# Reading a minibinder interface on a Thiothrix PIN domain

The starting design is a 67-residue minibinder set against a PIN domain-containing protein from Thiothrix.

Target sequence: MRNVLLDANLLIGVFDTHDSKAETYFERLLAEEANLAITPLIRYEVLCGIKWHKQDDYQFINEQLATFGLFQITSEVAELAENLFRFSQYKNIKIPDKKKYKFDIFHFAAAKYYALEIETFDGDFEQLERLYADYRQEVTA

Starting design: MSKEERVQALIEAYAGLANRAIRRGEAIVVNMIRHHFSVQAELLGASQADRDEFERIVERYEREARQ

Structure prediction before any mutation:
């Protein structure tokens, strides 16, 4: 059975904005019977935009997210994220998505550390995959 | 807790989550809860009777929401 780390934009599309493309993608994952996973950072990204006075919406989404597999951001995940970033600077490789918050590298590092599949709804982890391959070759050589 | 007690707690908790999604008209979330229940029920070794009980409860909530 696949273990899939979900991105926040997909979950926002399902729970908050009811985006039809996000909903279709999510139902495909459910039909494939994948184990759905998040991290506390992904949880933060989903929930932080809920207005303070919208307690019922916060409670609803929060309790539904509690049914997902929760993978912690440990010191080891952080170290991998740090090393990938530092290696990218050493190689002059641009990390995509410098806008907003730079959690993509943490999500990627968590996925690699826990051996989770990353499924991106509207993002692109191809550059990070290439970076990771180069990084692994460097540190194991 | 015994296995039987854990399975009953799972049924109660997830049926409650499904009911809250049903009352908000969140059909995709109901399907998500069915999926997550199935995963957890498998891990606990729940019987087919327990799985059928869960589905019967959720279907009852769906009927009640339609009035």
């Amino acid at each position: 059975m696949r273990n899939v780390l979900l991105d926040a934009n997909l979950l926002i599309g399902v729970f908050d904005t009811h985006d039809s493309k996000a909903e279709t993608y999510f139902e495909r994952l459910l039909a494939e019977e994948a184990n759905l996973a998040i991290t506390p950072l992904i949880r933060y990204e989903v929930l932080c935009g809920i207005k303070w006075h919208k307690q019922d919406d916060y409670q609803f989404i929060n309790e539904q997210l509690a049914t997902f597999g929760l993978f912690q951001i440990t010191s080891e995940v952080a170290e991998l994220a740090e090393n990938l970033f530092r290696f990218s600077q050493y190689k002059n490789i641009k990390i995509p998505d410098k806008k907003k918050y730079k959690f993509d590298i943490f999500h990627f590092a968590a996925a690699k550390y826990y051996a989770l599949e990353i499924e991106t709804f509207d993002g692109d982890f191809e550059q990070l995959e290439r970076l990771y391959a180069d990084y692994r070759q460097e540190v194991t050589a | 807790m015994s296995k039987e007690e854990r399975v009953q707690a799972l049924i109660e908790a997830y049926a409650g989550l499904a009911n809250r999604a049903i009352r908000r008209g969140e059909a995709i979330v109901v399907n998500m809860i069915r999926h997550h229940f199935s995963v957890q029920a498998e891990l606990l070794g729940a019987s087919q009777a327990d799985r059928d009980e869960f589905e019967r409860i959720v279907e009852r909530y769906e009927r009640e929401a339609r009035q």

The binder meets the target with two helices and the loop between them. From helix 1, Tyr14, Leu17 and Ala21 rest on the target's Thr67, Glu63 and Phe60 respectively, while Arg20 and Arg24 form salt bridges with its Glu63 and Asp57. The loop's Glu26 hydrogen-bonds to target His18. From helix 2, Ile28, Val29, Met32 and Ile33 cover a largely hydrophobic patch that includes target Phe15, Phe26, Leu30 and Phe68, with the binder's His35 and His36 alongside.

Every structure here is computed, and every change in binding is a prediction rather than a measurement. Each variant makes one swap in the incumbent, the best design so far, and is compared with it.

## Variant 1

Problem: What follows from p.His35Glu, which puts an acid in the binder's helix 2?

Solution: Predicted affinity decreases sharply. His35 lies against target Leu30 and Glu33 and hydrogen-bonds to the backbone of Ala34. With glutamate, no reliable pose emerges. Losing the ring probably costs packing, and repulsion from Glu33 may add to the damage. The incumbent stays.

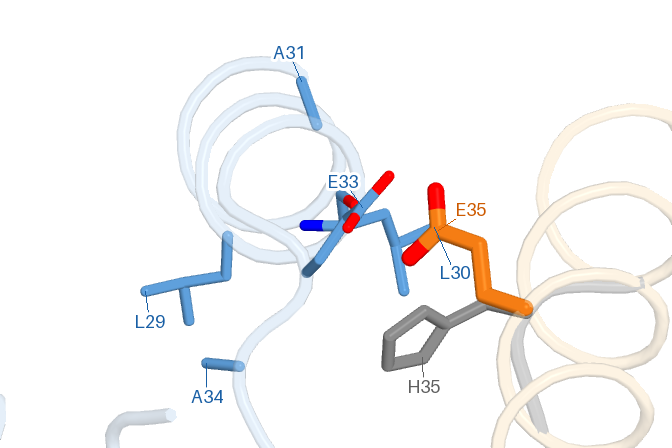
The p.His35Glu swap, overlaid on the earlier pose near target Leu30, Glu33 and Ala34, with the old side chain gray, the new one orange and target residues blue. Only one of the repeated predictions is pictured each time, with dashes for its possible hydrogen bonds; the description keeps to bonds found in a majority of the models.

## Variant 2

Problem: How does the binder fare with p.His36Leu, one position along?

Solution: There is a large decrease in predicted affinity, and His36 stays. The histidine packs against target Thr67 and Phe68 and hydrogen-bonds to Thr67, including its backbone. Leucine's side chain cannot make such bonds, which may be why the variant cannot be placed with confidence.

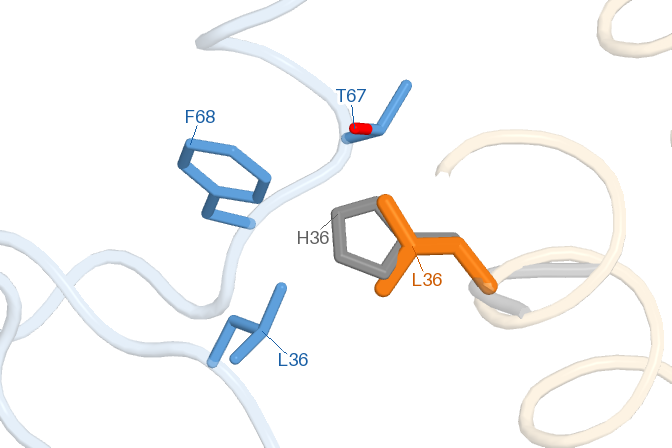
The p.His36Leu swap beside target Leu36, Thr67 and Phe68.

## Variant 3

Problem: What about a larger ring there, p.His36Tyr?

Solution: Predicted affinity again decreases steeply, and the binding geometry is uncertain. Tyrosine is aromatic and can hydrogen-bond, but its hydroxyl lies farther out than histidine's nitrogens, so it plausibly cannot reproduce the fit against target Thr67 and Phe68. The swap is dropped.

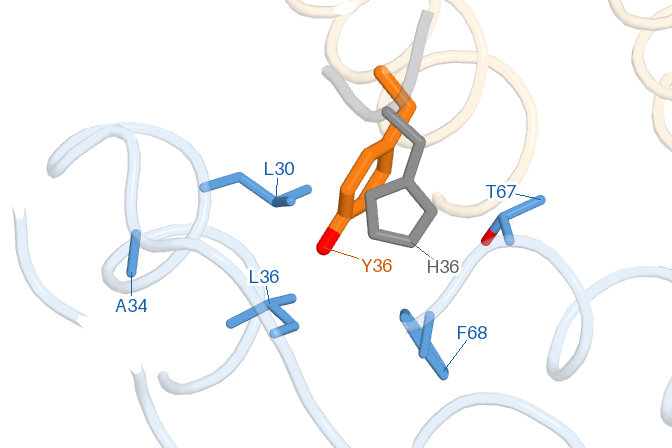
The p.His36Tyr swap among target Leu30, Ala34, Leu36, Thr67 and Phe68.

## Variant 4

Problem: In helix 1, what does p.Tyr14Asp do?

Solution: It decreases predicted affinity, so Tyr14 remains. The ring leans on target Thr67, whereas the short aspartate makes no lasting contact. Helix 2 also loosens: binder Ile33 leaves target Gln64, and binder His36 loses a hydrogen bond to Thr67 and its packing on Phe68. The tyrosine seems to brace this end of the interface.

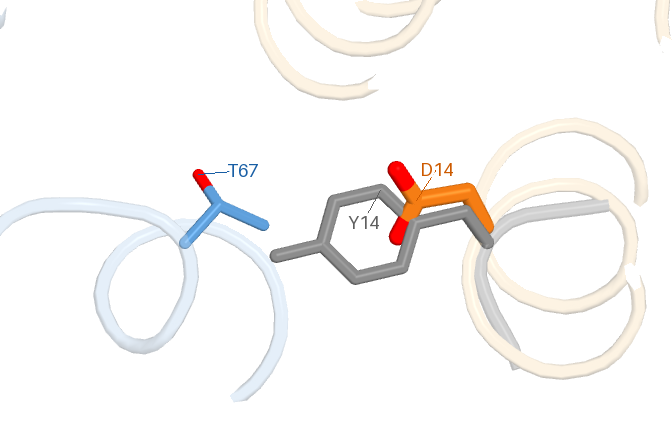
The p.Tyr14Asp swap next to target Thr67.

## Variant 5

Problem: What is the effect of a neutral amide in helix 2, p.His35Asn?

Solution: Predicted affinity decreases greatly, with no dependable pose, and His35 is kept. Asparagine can hydrogen-bond and is uncharged, so repulsion cannot explain both swaps at this position. A likelier common cause is losing the ring that packs against target Leu30 while bonding to the Ala34 backbone.

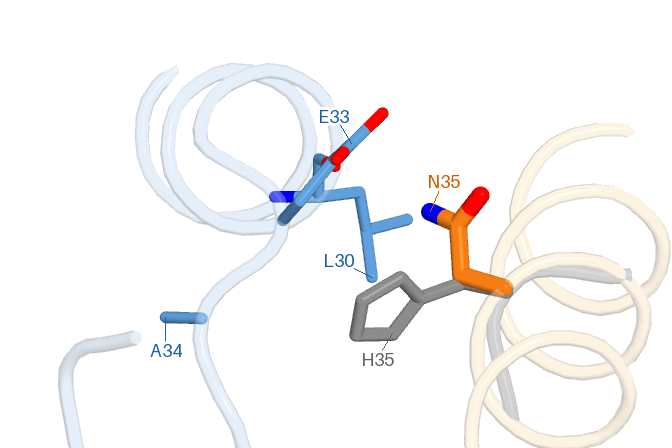
The p.His35Asn swap, overlaid on the earlier pose near target Leu30, Glu33 and Ala34.

## Variant 6

Problem: Where does p.Ile33Tyr, in the middle of helix 2, leave the design?

Solution: The variant shows a large decrease in predicted affinity and is discarded. Ile33 packs against target Gln64 and Thr67; tyrosine instead hydrogen-bonds to Gln64. New contacts appear elsewhere, including a salt bridge from binder Arg24 to target Glu63, but binder Tyr14, Leu17 and Arg20 all lose packing. The bulky ring appears to shift helix 1 from its seat.

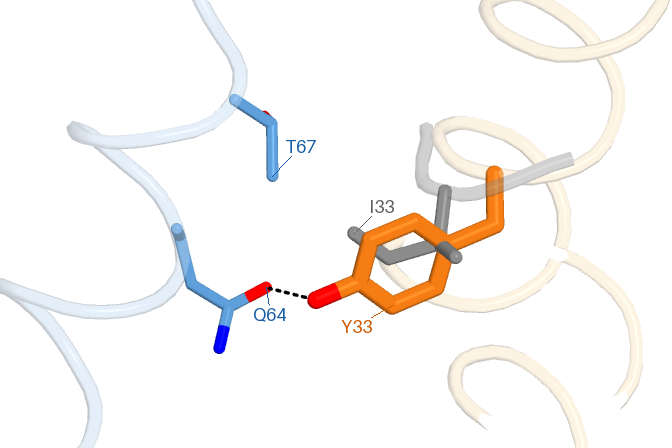
The p.Ile33Tyr swap beside target Gln64 and Thr67.

## Variant 7

Problem: What comes of p.Arg24Ile, at the end of helix 1?

Solution: Predicted affinity decreases heavily, and the binder has no convincing placement. Arg24 lays its long chain on target Phe60 and pairs its charge with Asp57. Isoleucine is hydrophobic but short and uncharged, so it probably cannot serve both partners. Arg24 stays.

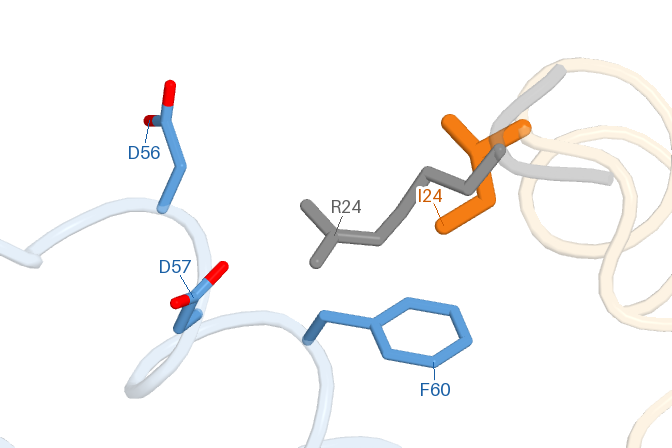
The p.Arg24Ile swap near target Asp56, Asp57 and Phe60.

## Variant 8

Problem: A turn earlier, how does p.Ala21Ile change things?

Solution: Predicted affinity decreases, and the alanine is retained. Ala21 touches target Phe60. Isoleucine adds target Gln64, and binder Leu17 gains packing too. However, binder Arg20 stops packing on target Glu63, and binder Glu26 loses both His18 and Phe60 on the target. The extra bulk may wedge neighbouring residues away.

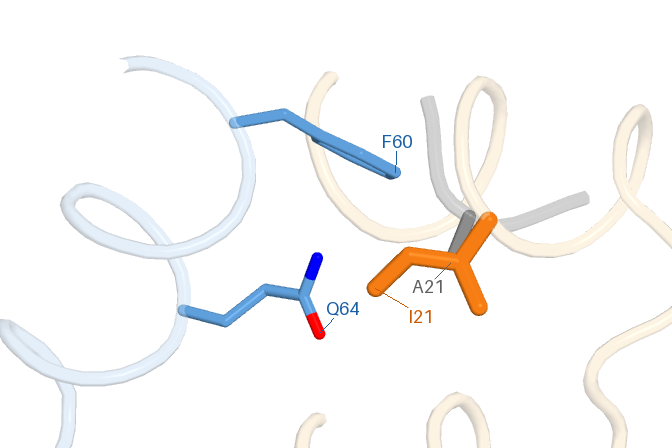
The p.Ala21Ile swap beside target Phe60 and Gln64.

## Variant 9

Problem: What results from p.Asn31Arg, which brings a positive charge to helix 2?

Solution: Predicted affinity increases, and this variant becomes the incumbent. Asn31 only grazes target Glu27 and Leu30. Arginine forms a salt bridge with the former and packs against the latter. Its length and charge seem to turn an underused position into a working part of the interface.

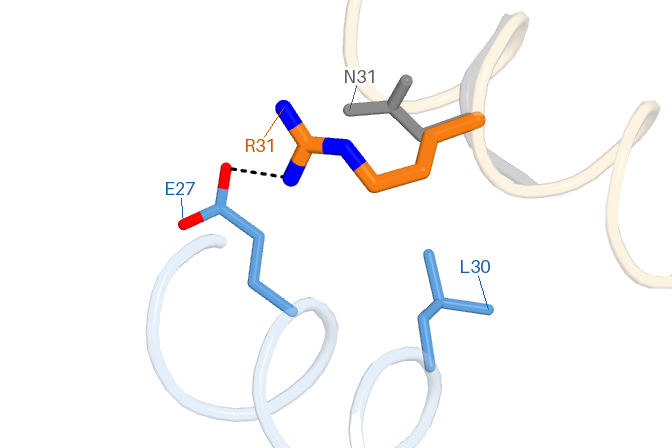
The p.Asn31Arg swap beside target Glu27 and Leu30.

## Variant 10

Problem: What happens when p.Glu26Arg reverses a charge in the binder's loop?

Solution: The swap increases predicted affinity and is carried forward with Arg31. Glu26 hydrogen-bonds to target His18 and touches Phe60. Arginine also bonds to His18, packs against it, reaches the Val14 backbone and forms a salt bridge with Glu23. Binder Arg24 gains a hydrogen bond to the target's Asp56 backbone. These gains apparently outweigh binder Arg31 losing its salt bridge to target Glu27.

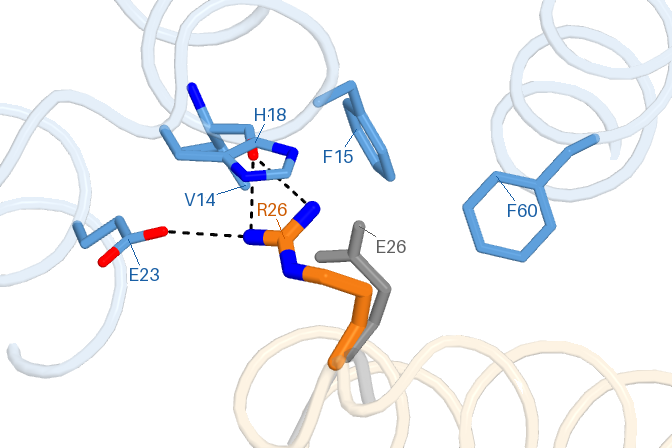
The p.Glu26Arg swap among target Val14, Phe15, His18, Glu23 and Phe60.

## Variant 11

Problem: Farther along helix 2, what does p.Val39Asn do?

Solution: Predicted affinity is essentially unchanged, so the incumbent keeps Val39. Valine just brushes target Asn35, while asparagine hydrogen-bonds to it and to the Ala34 backbone. At the rim of an interface, such bonds may merely replace equally good ones with water.

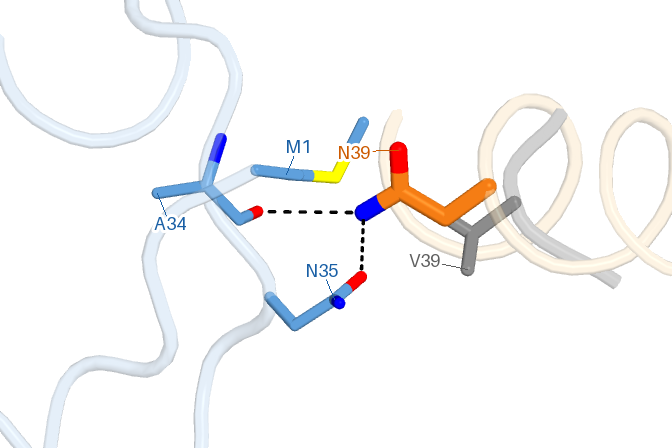
The p.Val39Asn swap near target Met1, Ala34 and Asn35.

## Variant 12

Problem: How does a long, neutral side chain perform in helix 1, with p.Arg24Gln?

Solution: Predicted affinity decreases, and Arg24 holds its place. Glutamine still packs on target Phe60 but lacks the Asp57 salt bridge and the bond to the Asp56 backbone. Binder Arg20 also loses packing on target Glu63. Together with the isoleucine variant, this suggests that the charged tip matters.

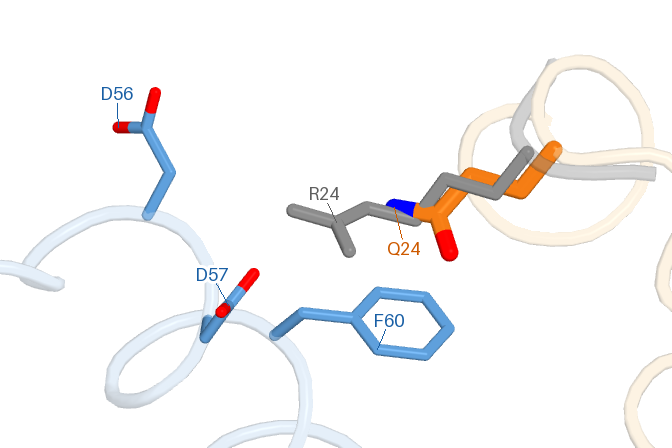
The p.Arg24Gln swap near target Asp56, Asp57 and Phe60.

## Variant 13

Problem: What does p.His36Leu do now that the binder carries Arg26 and Arg31?

Solution: Predicted affinity decreases, though less severely than before. This time a pose holds: the new leucine packs against the target's Leu36, Thr67 and Phe68, and binder Met32 also reaches target Leu36. The added hydrophobic contact evidently does not repay the lost hydrogen bonds to Thr67. His36 stays.

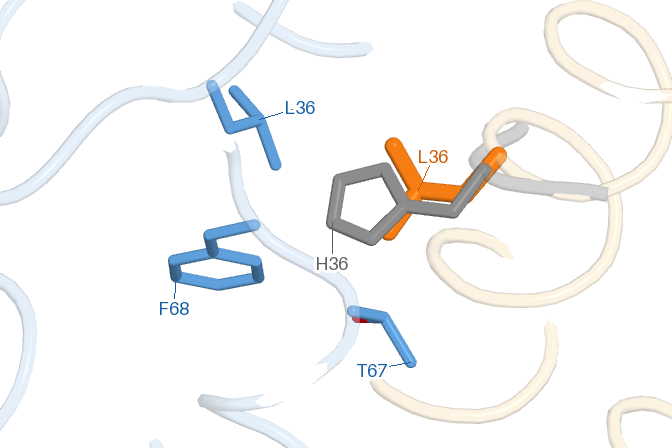
The p.His36Leu swap beside target Leu36, Thr67 and Phe68.

## Variant 14

Problem: What follows when p.Leu17Asn makes a helix 1 position polar?

Solution: Predicted affinity holds about level, and Leu17 is kept. Like leucine, asparagine packs against target Glu63, and it adds a hydrogen bond to Gln64. Meanwhile binder Arg20 loses its packing on Glu63. Gain and loss may roughly cancel.

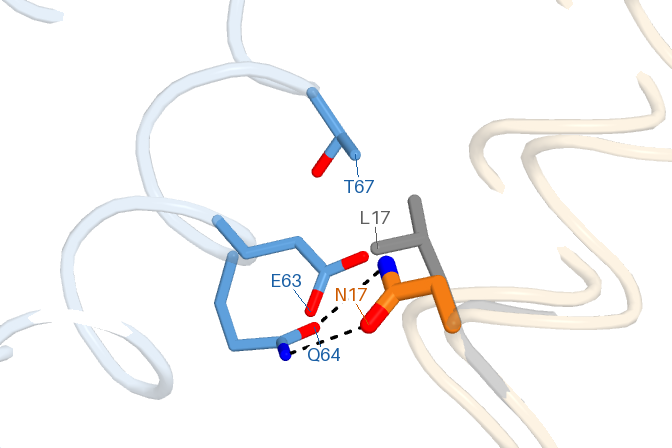
The p.Leu17Asn swap near target Glu63, Gln64 and Thr67.

## Variant 15

Problem: And with the smaller serine there, p.Leu17Ser?

Solution: Here predicted affinity decreases, leaving the incumbent in place. Serine hydrogen-bonds to target Glu63 and Gln64 and still touches Glu63, while binder Arg20 loses the same packing as with asparagine. The contacts alone do not explain the difference; serine may simply fill too little space.

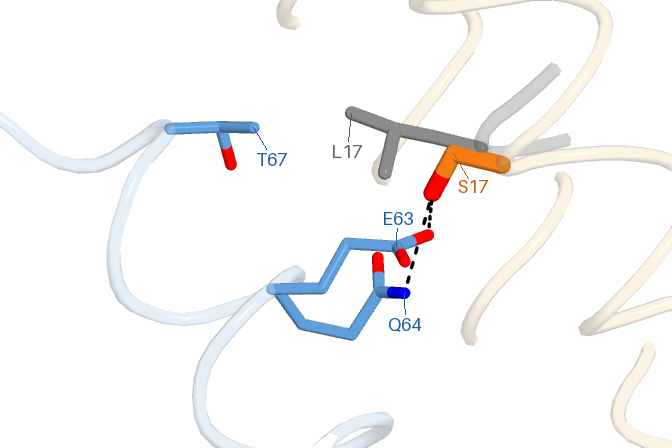
The p.Leu17Ser swap near target Glu63, Gln64 and Thr67.

## Variant 16

Problem: How does the design respond to p.Ile33Gln in helix 2?

Solution: An increase in predicted affinity makes this the new incumbent. By now Ile33 hardly reaches target Gln64. Glutamine hydrogen-bonds to Gln64, including its backbone, and both bonds to and packs against Thr67. Binder Leu17 gains contact with Gln64, and binder His35 bonds to the target's Leu30 backbone. Some contacts go, including binder His36's bond to the Thr67 backbone. A slender amide seems to suit these polar partners better than isoleucine or bulky tyrosine.

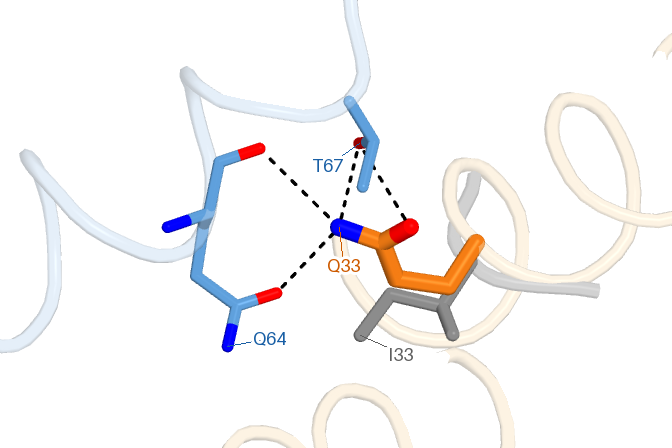
The p.Ile33Gln swap beside target Gln64 and Thr67.

## Variant 17

Problem: What if that amide becomes an amine, p.Gln33Lys?

Solution: Predicted affinity decreases, so Gln33 remains. Lysine hydrogen-bonds to the same target residues but packs on Gln64 instead of Thr67. Binder Met32 loses target Gln64 and binder His36 loses target Leu36, while other contacts appear. This mixed picture offers no clear explanation, though confining a charge between neutral partners may be costly.

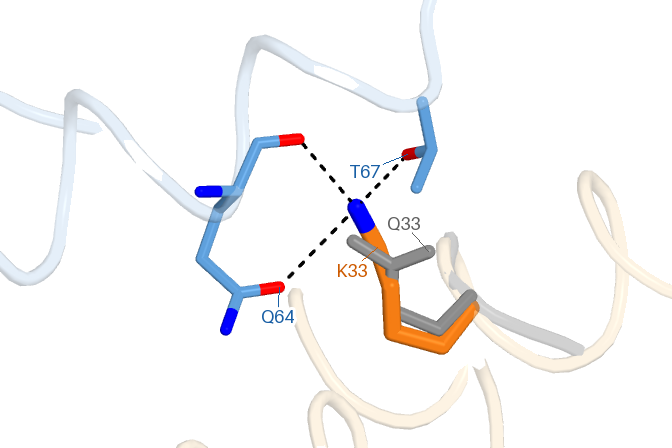
The p.Gln33Lys swap beside target Gln64 and Thr67.

## Variant 18

Problem: Back in the loop, what is the effect of p.Arg26Tyr?

Solution: Predicted affinity decreases sharply, and no trustworthy pose is found. In the incumbent, Arg26 bonds to target His18 and the Val14 backbone, pairs with Glu23, and packs on His18 and Phe60. A rigid, neutral ring cannot form the salt bridge and probably fits poorly where flexible glutamate and arginine both sit. Arg26 stays.

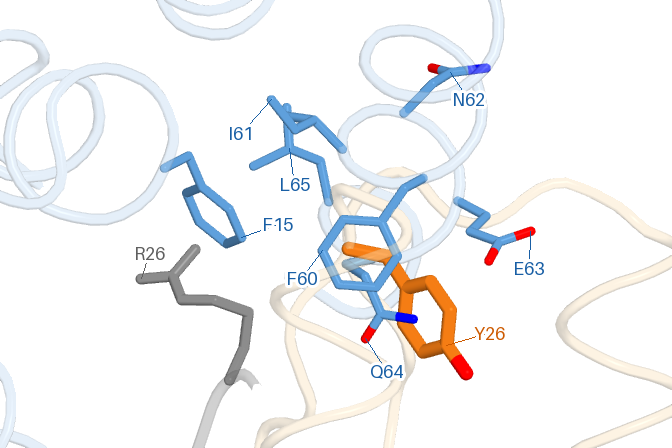
The p.Arg26Tyr swap overlaid on the earlier pose, with target Phe15 and the stretch from Phe60 to Leu65 drawn.

## What the target asks of a binder

The best design is variant 16, combining p.Asn31Arg, p.Glu26Arg and p.Ile33Gln. Its modelled interface is confident, and its predicted affinity is far above that of the starting design.

Final design: MSKEERVQALIEAYAGLANRAIRRGRAIVVRMQRHHFSVQAELLGASQADRDEFERIVERYEREARQ

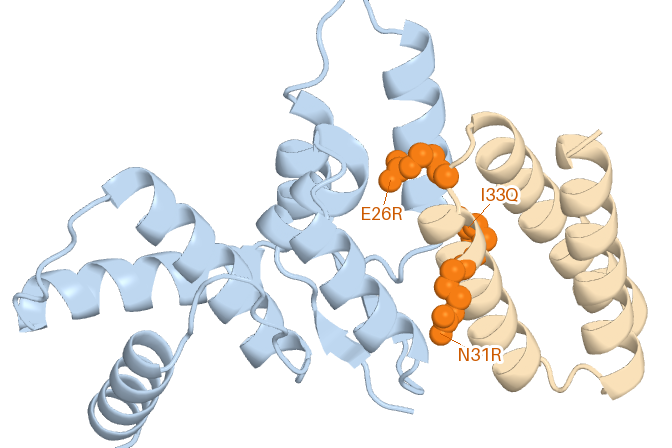
The final complex, with the target pale blue, the binder pale orange and the side chains that differ from the start as orange spheres.

The predictions favor a hydrophobic centre bordered by long, positively charged side chains. Binder Ile28, Val29 and Met32 form that centre, with Met32 contacting target Phe15, Phe26, Leu30 and Phe68, although no variant tests them. Around it, arginine is favored at binder position 24 for target Asp57 and Phe60, and at 26 for His18 and Glu23. It is also favored at 31, where the final model shows packing and a backbone hydrogen bond with target Leu30 rather than a salt bridge. Binder Arg20, also untested, pairs with target Glu63.

Near target Gln64 and Thr67, the predictions favor a neutral amide at binder position 33 and the tyrosine at 14. Histidine beats every alternative tried at 35 and 36, where the final rings pack against target Leu36 and its surroundings. Position 21 does better small, 17 accepts leucine or asparagine, and 39 accepts valine or asparagine.

The predictions argue against bulk at 21, tyrosine at 26 or 33, lysine at 33, serine at 17 and removing the charge at 24. They also caution against adding hydrogen bonds for their own sake: the favored side chains combine polar contacts with close packing.